Mutating a minibinder against a bacterial Rieske domain

The starting design was a helical minibinder of 94 residues, set against a bacterial Rieske 2Fe-2S domain-containing protein. No laboratory measurements were made: the structures and the verdict on each change alike came from computational prediction.

Target sequence: MAAPLPLLLCRLDELADGAARGFDPAGCGQDSILMVRQGTHLYGYRDLCPHYGDTPMAWRRHAYLNADGTHIVCAAHGALFEIDSGACVRGPCLGQALTPIALTVDASGNVLLTSD

Starting binder: QRYSYFRNAEQFRRFLRHMSDEDARKNFLKNFFEQLAADGVDLSNVDKDEFAAAFLRQDYRRAAEIMKDFPKEFMEENFGEDGVDAILDVLRNQ

Modelled complex:
């Protein structure tokens, strides 16, 4: 079951510029959300590869970006997704996109999950 | 017992099935080694060429045996206390 919203996920300053990380807000033992920081912007998506719809995006925790940090990558087949839109731009997921997650950063620097 | 990122053995098996295409396995290997290099993981004692060859031909038992030569700290951090043995157990049931 989903936790009550809005839900505090982390502090913005806990995630370095250009870094990505996962979250397990349900406490089920597996991350279900990924987020990527670019400057003061924060982009959130479900940790779910759209190709078959049933596997997570990474092969190890928090490893959502390609090596140069320019794209979100599906580890299983190397599909690349735009960080700021979630759209697949290369590989077998062309025409598909990651499912966005509604995140906000409040005036105090808290990262909140605000909707489904 | 939990595999690092994957919830359970079935999720790991589905991940492997997604790599049934040789191009998918090449993409995984490229990303995998690039991420390890970016993290500074010391693979100097690892037969990377045989690991890659085994992985590409879907010989996951052989690939997992080579993973025993990966740094112990890396294996524990990413695959848990019983890392290679847990991976081998999953792979034996493929």
């Amino acid at each position: 079951m989903a936790a009550p919203l809005p839900l505090l996920l982390c502090r913005l300053d806990e995630l370095a510029d250009g870094a990505a990380r996962g979250f397990d807000p349900a406490g089920c033992g597996q991350d279900s959300i990924l987020m990527v920081r670019q400057g003061t912007h924060l982009y959130g998506y479900r940790d779910l590869c759209p190709h078959y719809g049933d596997t997570p995006m990474a092969w190890r925790r928090h490893a959502y970006l390609n090596a140069d940090g320019t794209h979100i990558v599906c580890a299983a087949h190397g599909a690349l997704f735009e960080i700021d839109s979630g759209a697949c731009v290369r590989g077998p997921c062309l025409g598909q996109a990651l499912t966005p997650i509604a995140l906000t950063v409040d005036a105090s620097g808290n990262v909140l999950l605000t909707s489904d | 017992q939990r595999y690092s990122y994957f919830r359970n053995a079935e999720q790991f098996r589905r991940f492997l099935r997604h790599m049934s295409d040789e191009d998918a396995r090449k993409n995984f290997l490229k990303n995998f080694f690039e991420q390890l290099a970016a993290d500074g993981v010391d693979l100097s004692n690892v037969d990377k060429d045989e690991f890659a060859a085994a992985f590409l031909r879907q010989d996951y038992r052989r690939a997992a045996e080579i993973m025993k030569d990966f740094p112990k700290e890396f294996m524990e951090e990413n695959f848990g206390e019983d890392g290679v043995d847990a991976i081998l157990d999953v792979l034996r049931n493929q």

The binder lay mostly on target loops. From helix 1, R14 formed a salt bridge with target D54 and F15 rested on target A75 and A76. From helix 2, N27 hydrogen-bonded to the backbone of target H77 and D39 paired with target R60. Binder side chains from helices 1, 2 and 5, including F6, F28, F32, F74 and F79, gathered around target W59.

The first variant, N8Q/H18D/F79Y, was predicted to be advantageous. In helix 5, Y79 kept the phenylalanine's contact with target W59, bonded to its backbone and also reached target R60. In helix 1, D18 stayed against target Y52 and T55, with the hydrogen bond moving from D54 to T55. Position 8 had no consistent partner before or after. The tyrosine hydroxyl plausibly helped by adding a polar anchor to existing ring packing, though the mutations could not be separated. All three entered the incumbent, the best design so far.

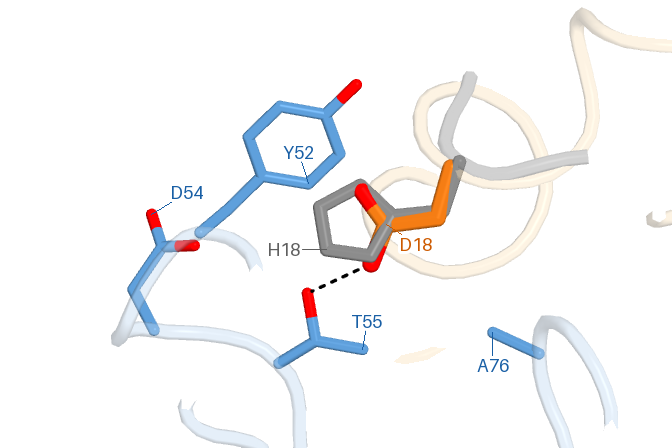
H18D beside target Y52, D54, T55 and A76, with the old side chain gray, the new one orange and target residues blue. Here and below, any dashes link polar atoms that lie close in one sampled model; the description keeps to bonds found in a majority of the models.

Q1F/F15S/N78R was predicted to be severely damaging, and no reliable complex emerged. In the incumbent, F15 had covered target T55, P56, A58, W59, A75 and A76, a patch that serine is probably too small to fill. Binder position 78 had grazed target R60, where another arginine might be repelled, and the backbone of Q1 had bonded to target R61. Without a trustworthy pose, these explanations remained guesses.

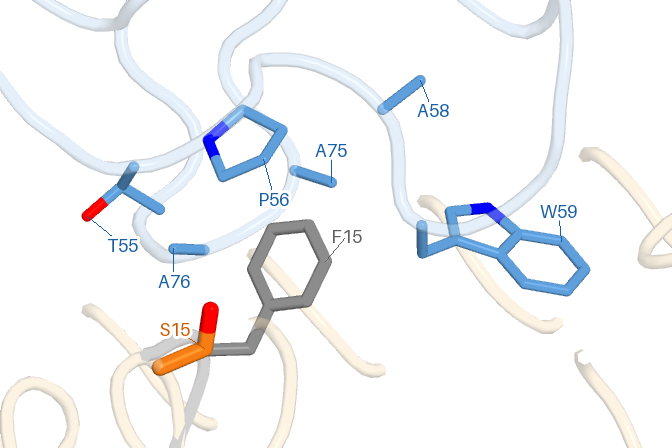
F15S laid onto the incumbent's pose, with target T55, P56, A58, W59, A75 and A76.

R2Q/R17L/D39E also came out as strongly damaging in the prediction. R17, in helix 1, had touched target Y52, formed a salt bridge with D54 and hydrogen-bonded to T55. Leucine, with neither charge nor a side-chain donor, held none of these. Binder E39 preserved the salt bridge to target R60, and R2 had only brushed target R61, so losing R17 was the likeliest cause.

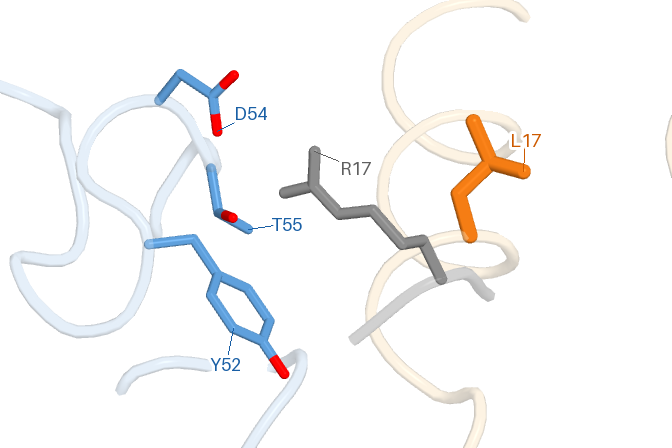
R17L near target Y52, D54 and T55.

For Q11K/F32V/N78S, the predicted effect was advantageous. K11, in helix 1, gave up the glutamine's contact with target Q30, stayed on P56 and bonded to the A58 backbone. Valine at binder position 32 still touched target W59. In helix 5, S78 settled against target R60 and made a backbone-to-backbone hydrogen bond with R61, perhaps because a smaller side chain let the chains approach. Binder Q1 and S4 also gained bonds to the backbone of target D24 and G29, respectively. This variant became the incumbent.

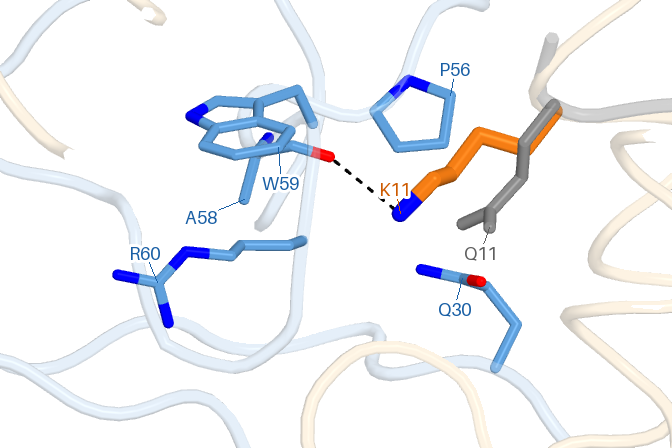
Q11K among target Q30, P56, A58, W59 and R60.

S4Y/Q58G/I87V was predicted to be damaging. In the binder's N-terminal loop, Y4 leaned on target G29 but lacked the backbone bond seen with serine, while Q1 lost target D24 and Y3 lost target Q30. The bulky ring may have displaced this segment. Binder positions 58 and 87 had no lasting target contact in either form, although a more flexible loop or looser helix packing could have mattered too.

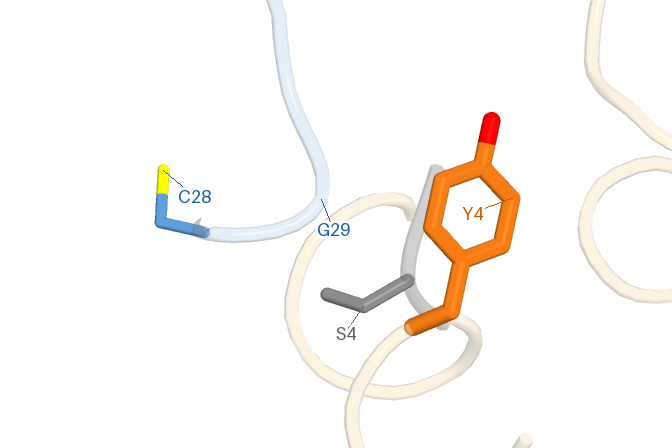
S4Y next to target C28 and G29.

A damaging effect was likewise predicted for Y3G/F74I/S78M. Binder Y3 had lain against target Q30, D31 and R61 and hydrogen-bonded to D31, whereas glycine merely skimmed R61. In helix 5, I74 kept target W59 but lost R60, and M78 traded the serine's contacts with target R60 and R61 for W59. Both the N-terminal loop and helix 5 thus gave something up, and either could have been responsible.

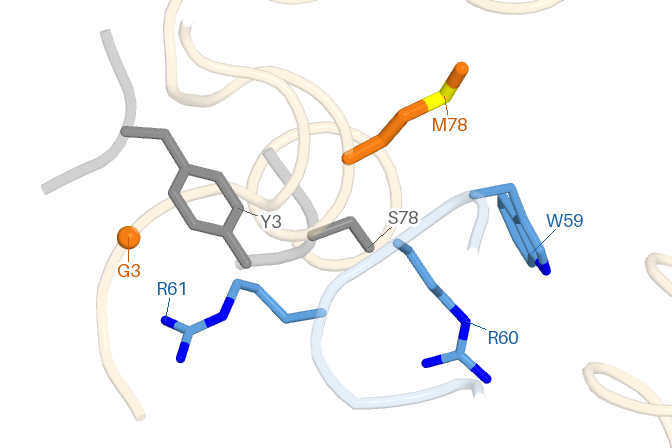
Y3G and S78M with target W59, R60 and R61, the old binder laid onto the new pose.

F12V/A24N/F74L was predicted to be highly damaging. Binder position 12 lost its faint contact with target W59, and L74 retained target R60 but not W59. In helix 2, N24 touched target H77 just as alanine had. Binder Y3 also let go of target D31. Removing both phenylalanines may have loosened the aromatic cluster around the tryptophan, but the direct contacts hardly explained so large a decline.

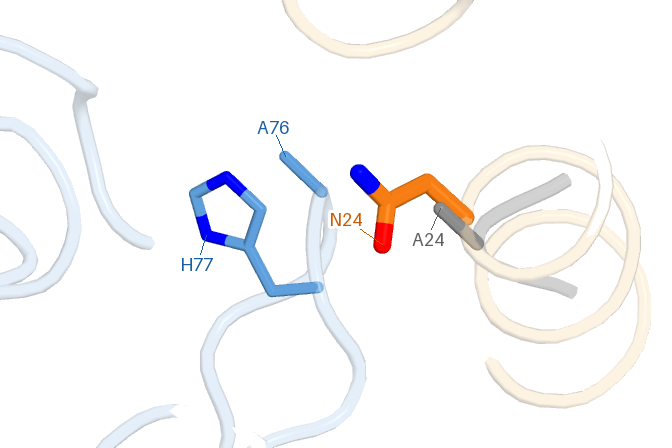
A24N beside target A76 and H77.

N27H/F28H/N31D, all in helix 2, proved strongly damaging in the prediction. N27 had bonded to the backbone of target H77, while histidine lost that bond and sat on target G78. H28 remained on target W59, exchanging the phenylalanine's packing on A75 for a backbone hydrogen bond. The new aspartate at binder position 31 scarcely reached target V73, which asparagine had rested against. A charge and a more polar ring were probably poor matches for these nonpolar target side chains.

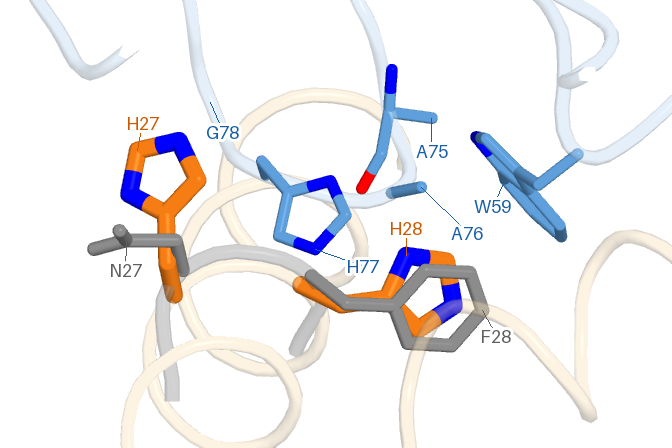
F28H and N27H with target W59, A75, A76, H77 and G78.

The prediction for F15Y/N27T/Y79D was again severely damaging. Binder Y15 actually spread farther than phenylalanine and bonded to the backbone of target P56, A58 and W59. However, T27 moved from target H77 to G78, and D79 lost all of the tyrosine's hold on target W59 and R60. Those losses may have outweighed the new bonds, or the tyrosine may itself have fitted poorly. A residue gaining contacts did not guarantee a better design.

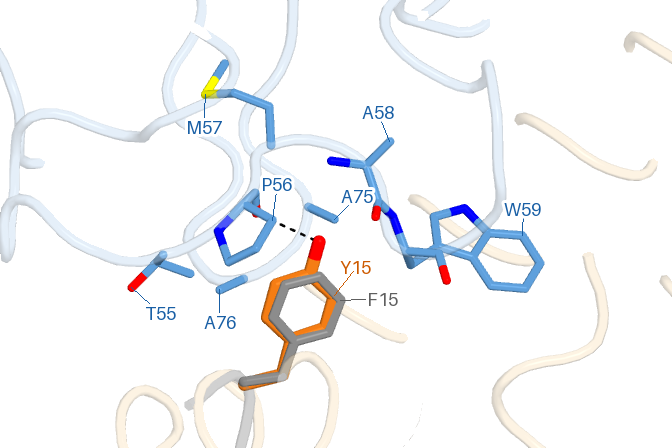
F15Y against target T55, P56, M57, A58, W59, A75 and A76.

S4Y/R17L/E77Y was predicted to be heavily damaging. As before, Y4 lost the backbone bond to target G29, and L17 lost target D54 and T55. In helix 5, Y77 only grazed target R61 and H62, where the glutamate's backbone had bonded to R61. Binder R14 picked up a salt bridge to target D54, evidently without making up the deficit. Seeing the same losses in different combinations strengthened the case for S4 and R17.

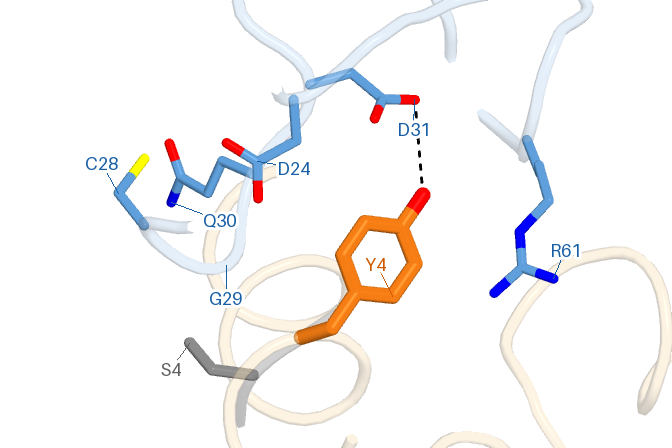
S4Y with target D24, C28, G29, Q30, D31 and R61.

R7A/F15Q/E76D was predicted to be tolerated, with no clear change, and the incumbent stayed. Binder A7 touched target G29 and Q30 as arginine had, suggesting that the charge was dispensable. Q15 remained on target T55 and replaced ring packing on A58 and W59 with bonds to the P56 and A58 backbone. Position 15 therefore did not strictly need a ring, perhaps because a neutral amide could satisfy the loop's backbone. Binder position 76 lost only a marginal contact with target R61.

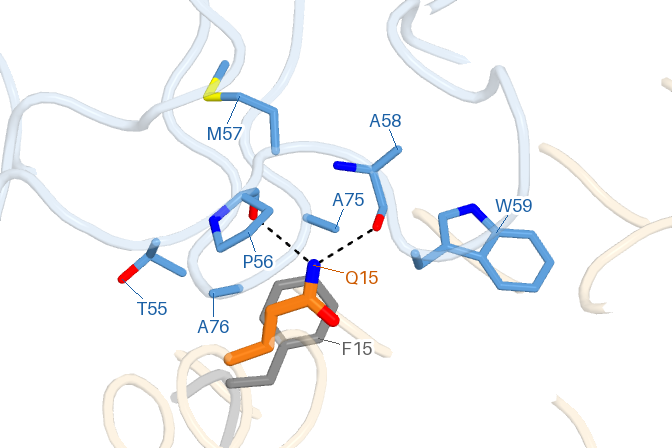
F15Q facing target T55, P56, M57, A58, W59, A75 and A76.

Next, S4T/V32A/S78A was predicted to be very damaging. Binder T4 lost the backbone bond to target G29, and Q1 and Y3 slipped off target D24 and D31, respectively. Yet A32 still touched target W59, and A78 kept the serine's contacts with target R60 and R61. A branched residue may have disturbed the N-terminal loop, and alanine may have underfilled position 32, but the contacts only partly accounted for the size of the effect.

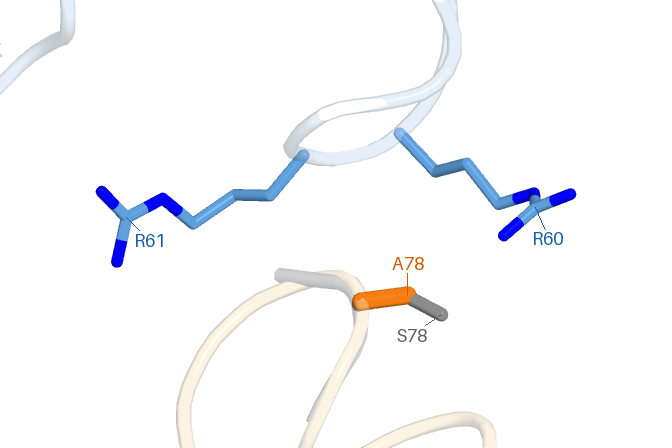
S78A by target R60 and R61.

F12L/N27F/L36D was predicted to be severely damaging and gave no dependable pose. Phenylalanine at binder position 27 could not supply the side-chain hydrogen bond to the target H77 backbone. Binder L36 had rested on target W59, with F12 at its fringe, so aspartate would have placed a charge in a largely hydrophobic cluster. Either problem might have sufficed.

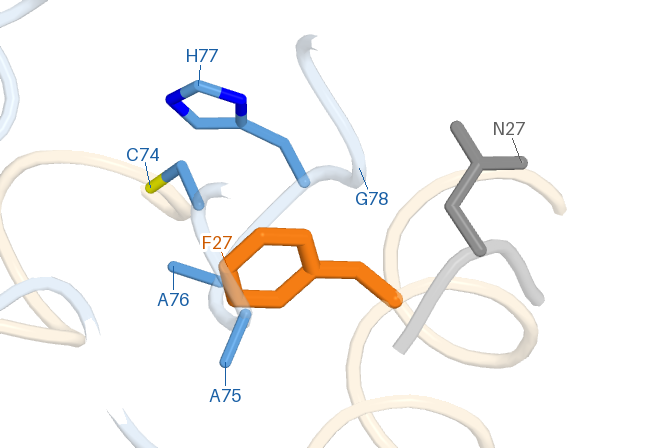
N27F laid onto the incumbent's pose, with target C74, A75, A76, H77 and G78.

With N27D/E77V/S78R, the predicted outcome was strongly damaging. Binder D27 drew back to the edge of target H77 and G78. Aspartate matches asparagine in size but lacks its side-chain NH, which suggested that a donor mattered here. In helix 5, V77 and R78 both lost their backbone bonds to target R61, and R78 brought positive charge close to target R60, probably an unfavorable pairing.

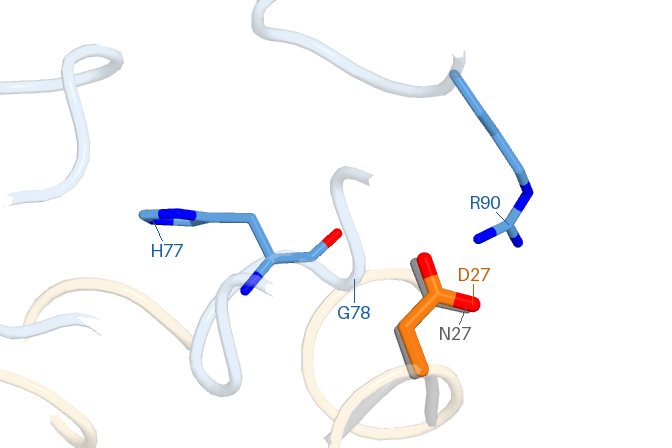
N27D near target H77, G78 and R90.

Q1D/F15E/R17Y was predicted to be gravely damaging, leaving the binder without a credible placement. Binder Q1 had bonded to the backbone of target D24, where aspartate would face another acid. Glutamate at binder position 15, unlike glutamine, would bring a charge and no side-chain donor to the patch around target A58 and W59. Y17 could not reproduce the salt bridge to target D54. Each was a plausible contributor.

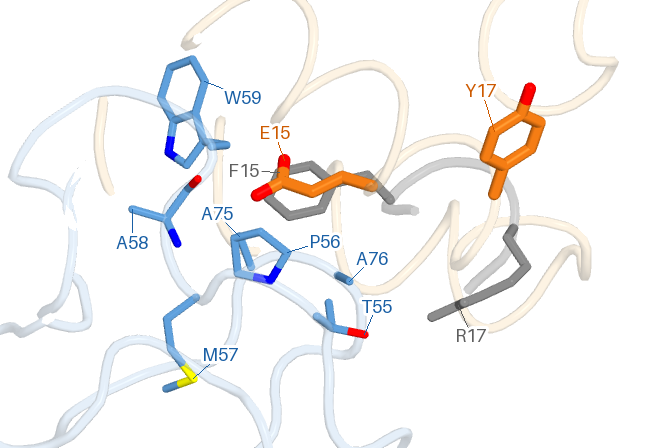
F15E and R17Y with target T55, P56, M57, A58, W59, A75 and A76.

R7T/F12Y/V32F was predicted to be advantageous. Binder T7 left target Q30 but bonded to the G29 backbone. Y12 turned a glancing contact with target W59 into full packing and a backbone hydrogen bond. F32, restoring the starting residue, reached target R60 as well as W59. Elsewhere, binder Q8 and K11 gained bonds to the backbone of target G29 and W59, respectively, while Q35 and L36 lost their W59 contacts. Hydroxyls meeting loop backbone offered a reasonable explanation, though no mutation was isolated. This variant replaced the incumbent.

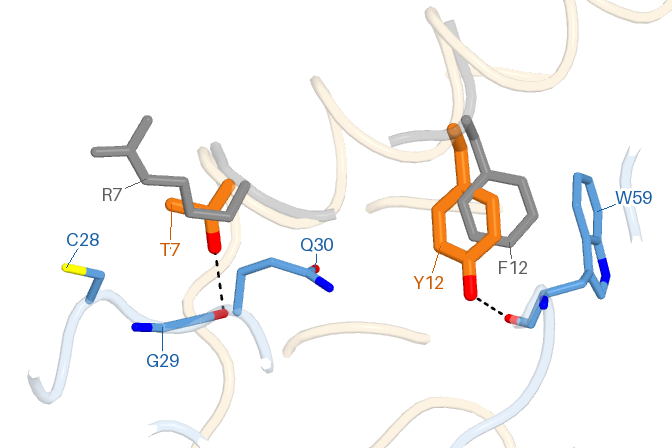
R7T and F12Y with target C28, G29, Q30 and W59.

That last variant was the best overall, carrying R7T/N8Q/Q11K/F12Y/H18D/N78S/F79Y relative to the start. It was predicted to be far better than the starting design, with a confidently modelled interface.

Final binder: QRYSYFTQAEKYRRFLRDMSDEDARKNFLKNFFEQLAADGVDLSNVDKDEFAAAFLRQDYRRAAEIMKDFPKEFMEESYGEDGVDAILDVLRNQ

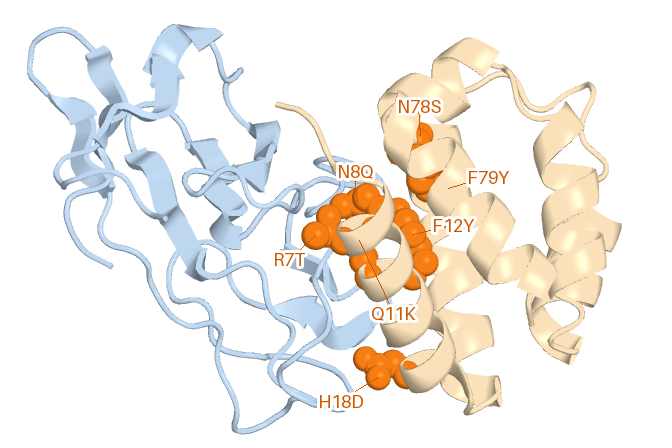
The whole final complex, with the target pale blue, the binder pale orange and side chains that differ from the start as orange spheres.

Bearing in mind that mutations always came in groups, the predictions favored surrounding target W59 and R60 with aromatic and hydrophobic side chains: tyrosine at binder positions 12 and 79, phenylalanine at 28 and 74, and phenylalanine or valine at 32. Binder position 15 accepted phenylalanine or glutamine, and lysine at 11 reached the same target loop's backbone. Around this center, they favored binder R17 and D39 opposite target D54 and R60, D18 at target T55, N27 at the target H77 backbone, and a small serine at 78. At the N-terminus they favored Y3 against target D31, with S4 and T7 bonding to target G29. They disfavored acids at binder positions 15, 27, 31, 36 and 79, arginine at 78, larger or branched residues at 4, and any tested replacement of R17 or N27.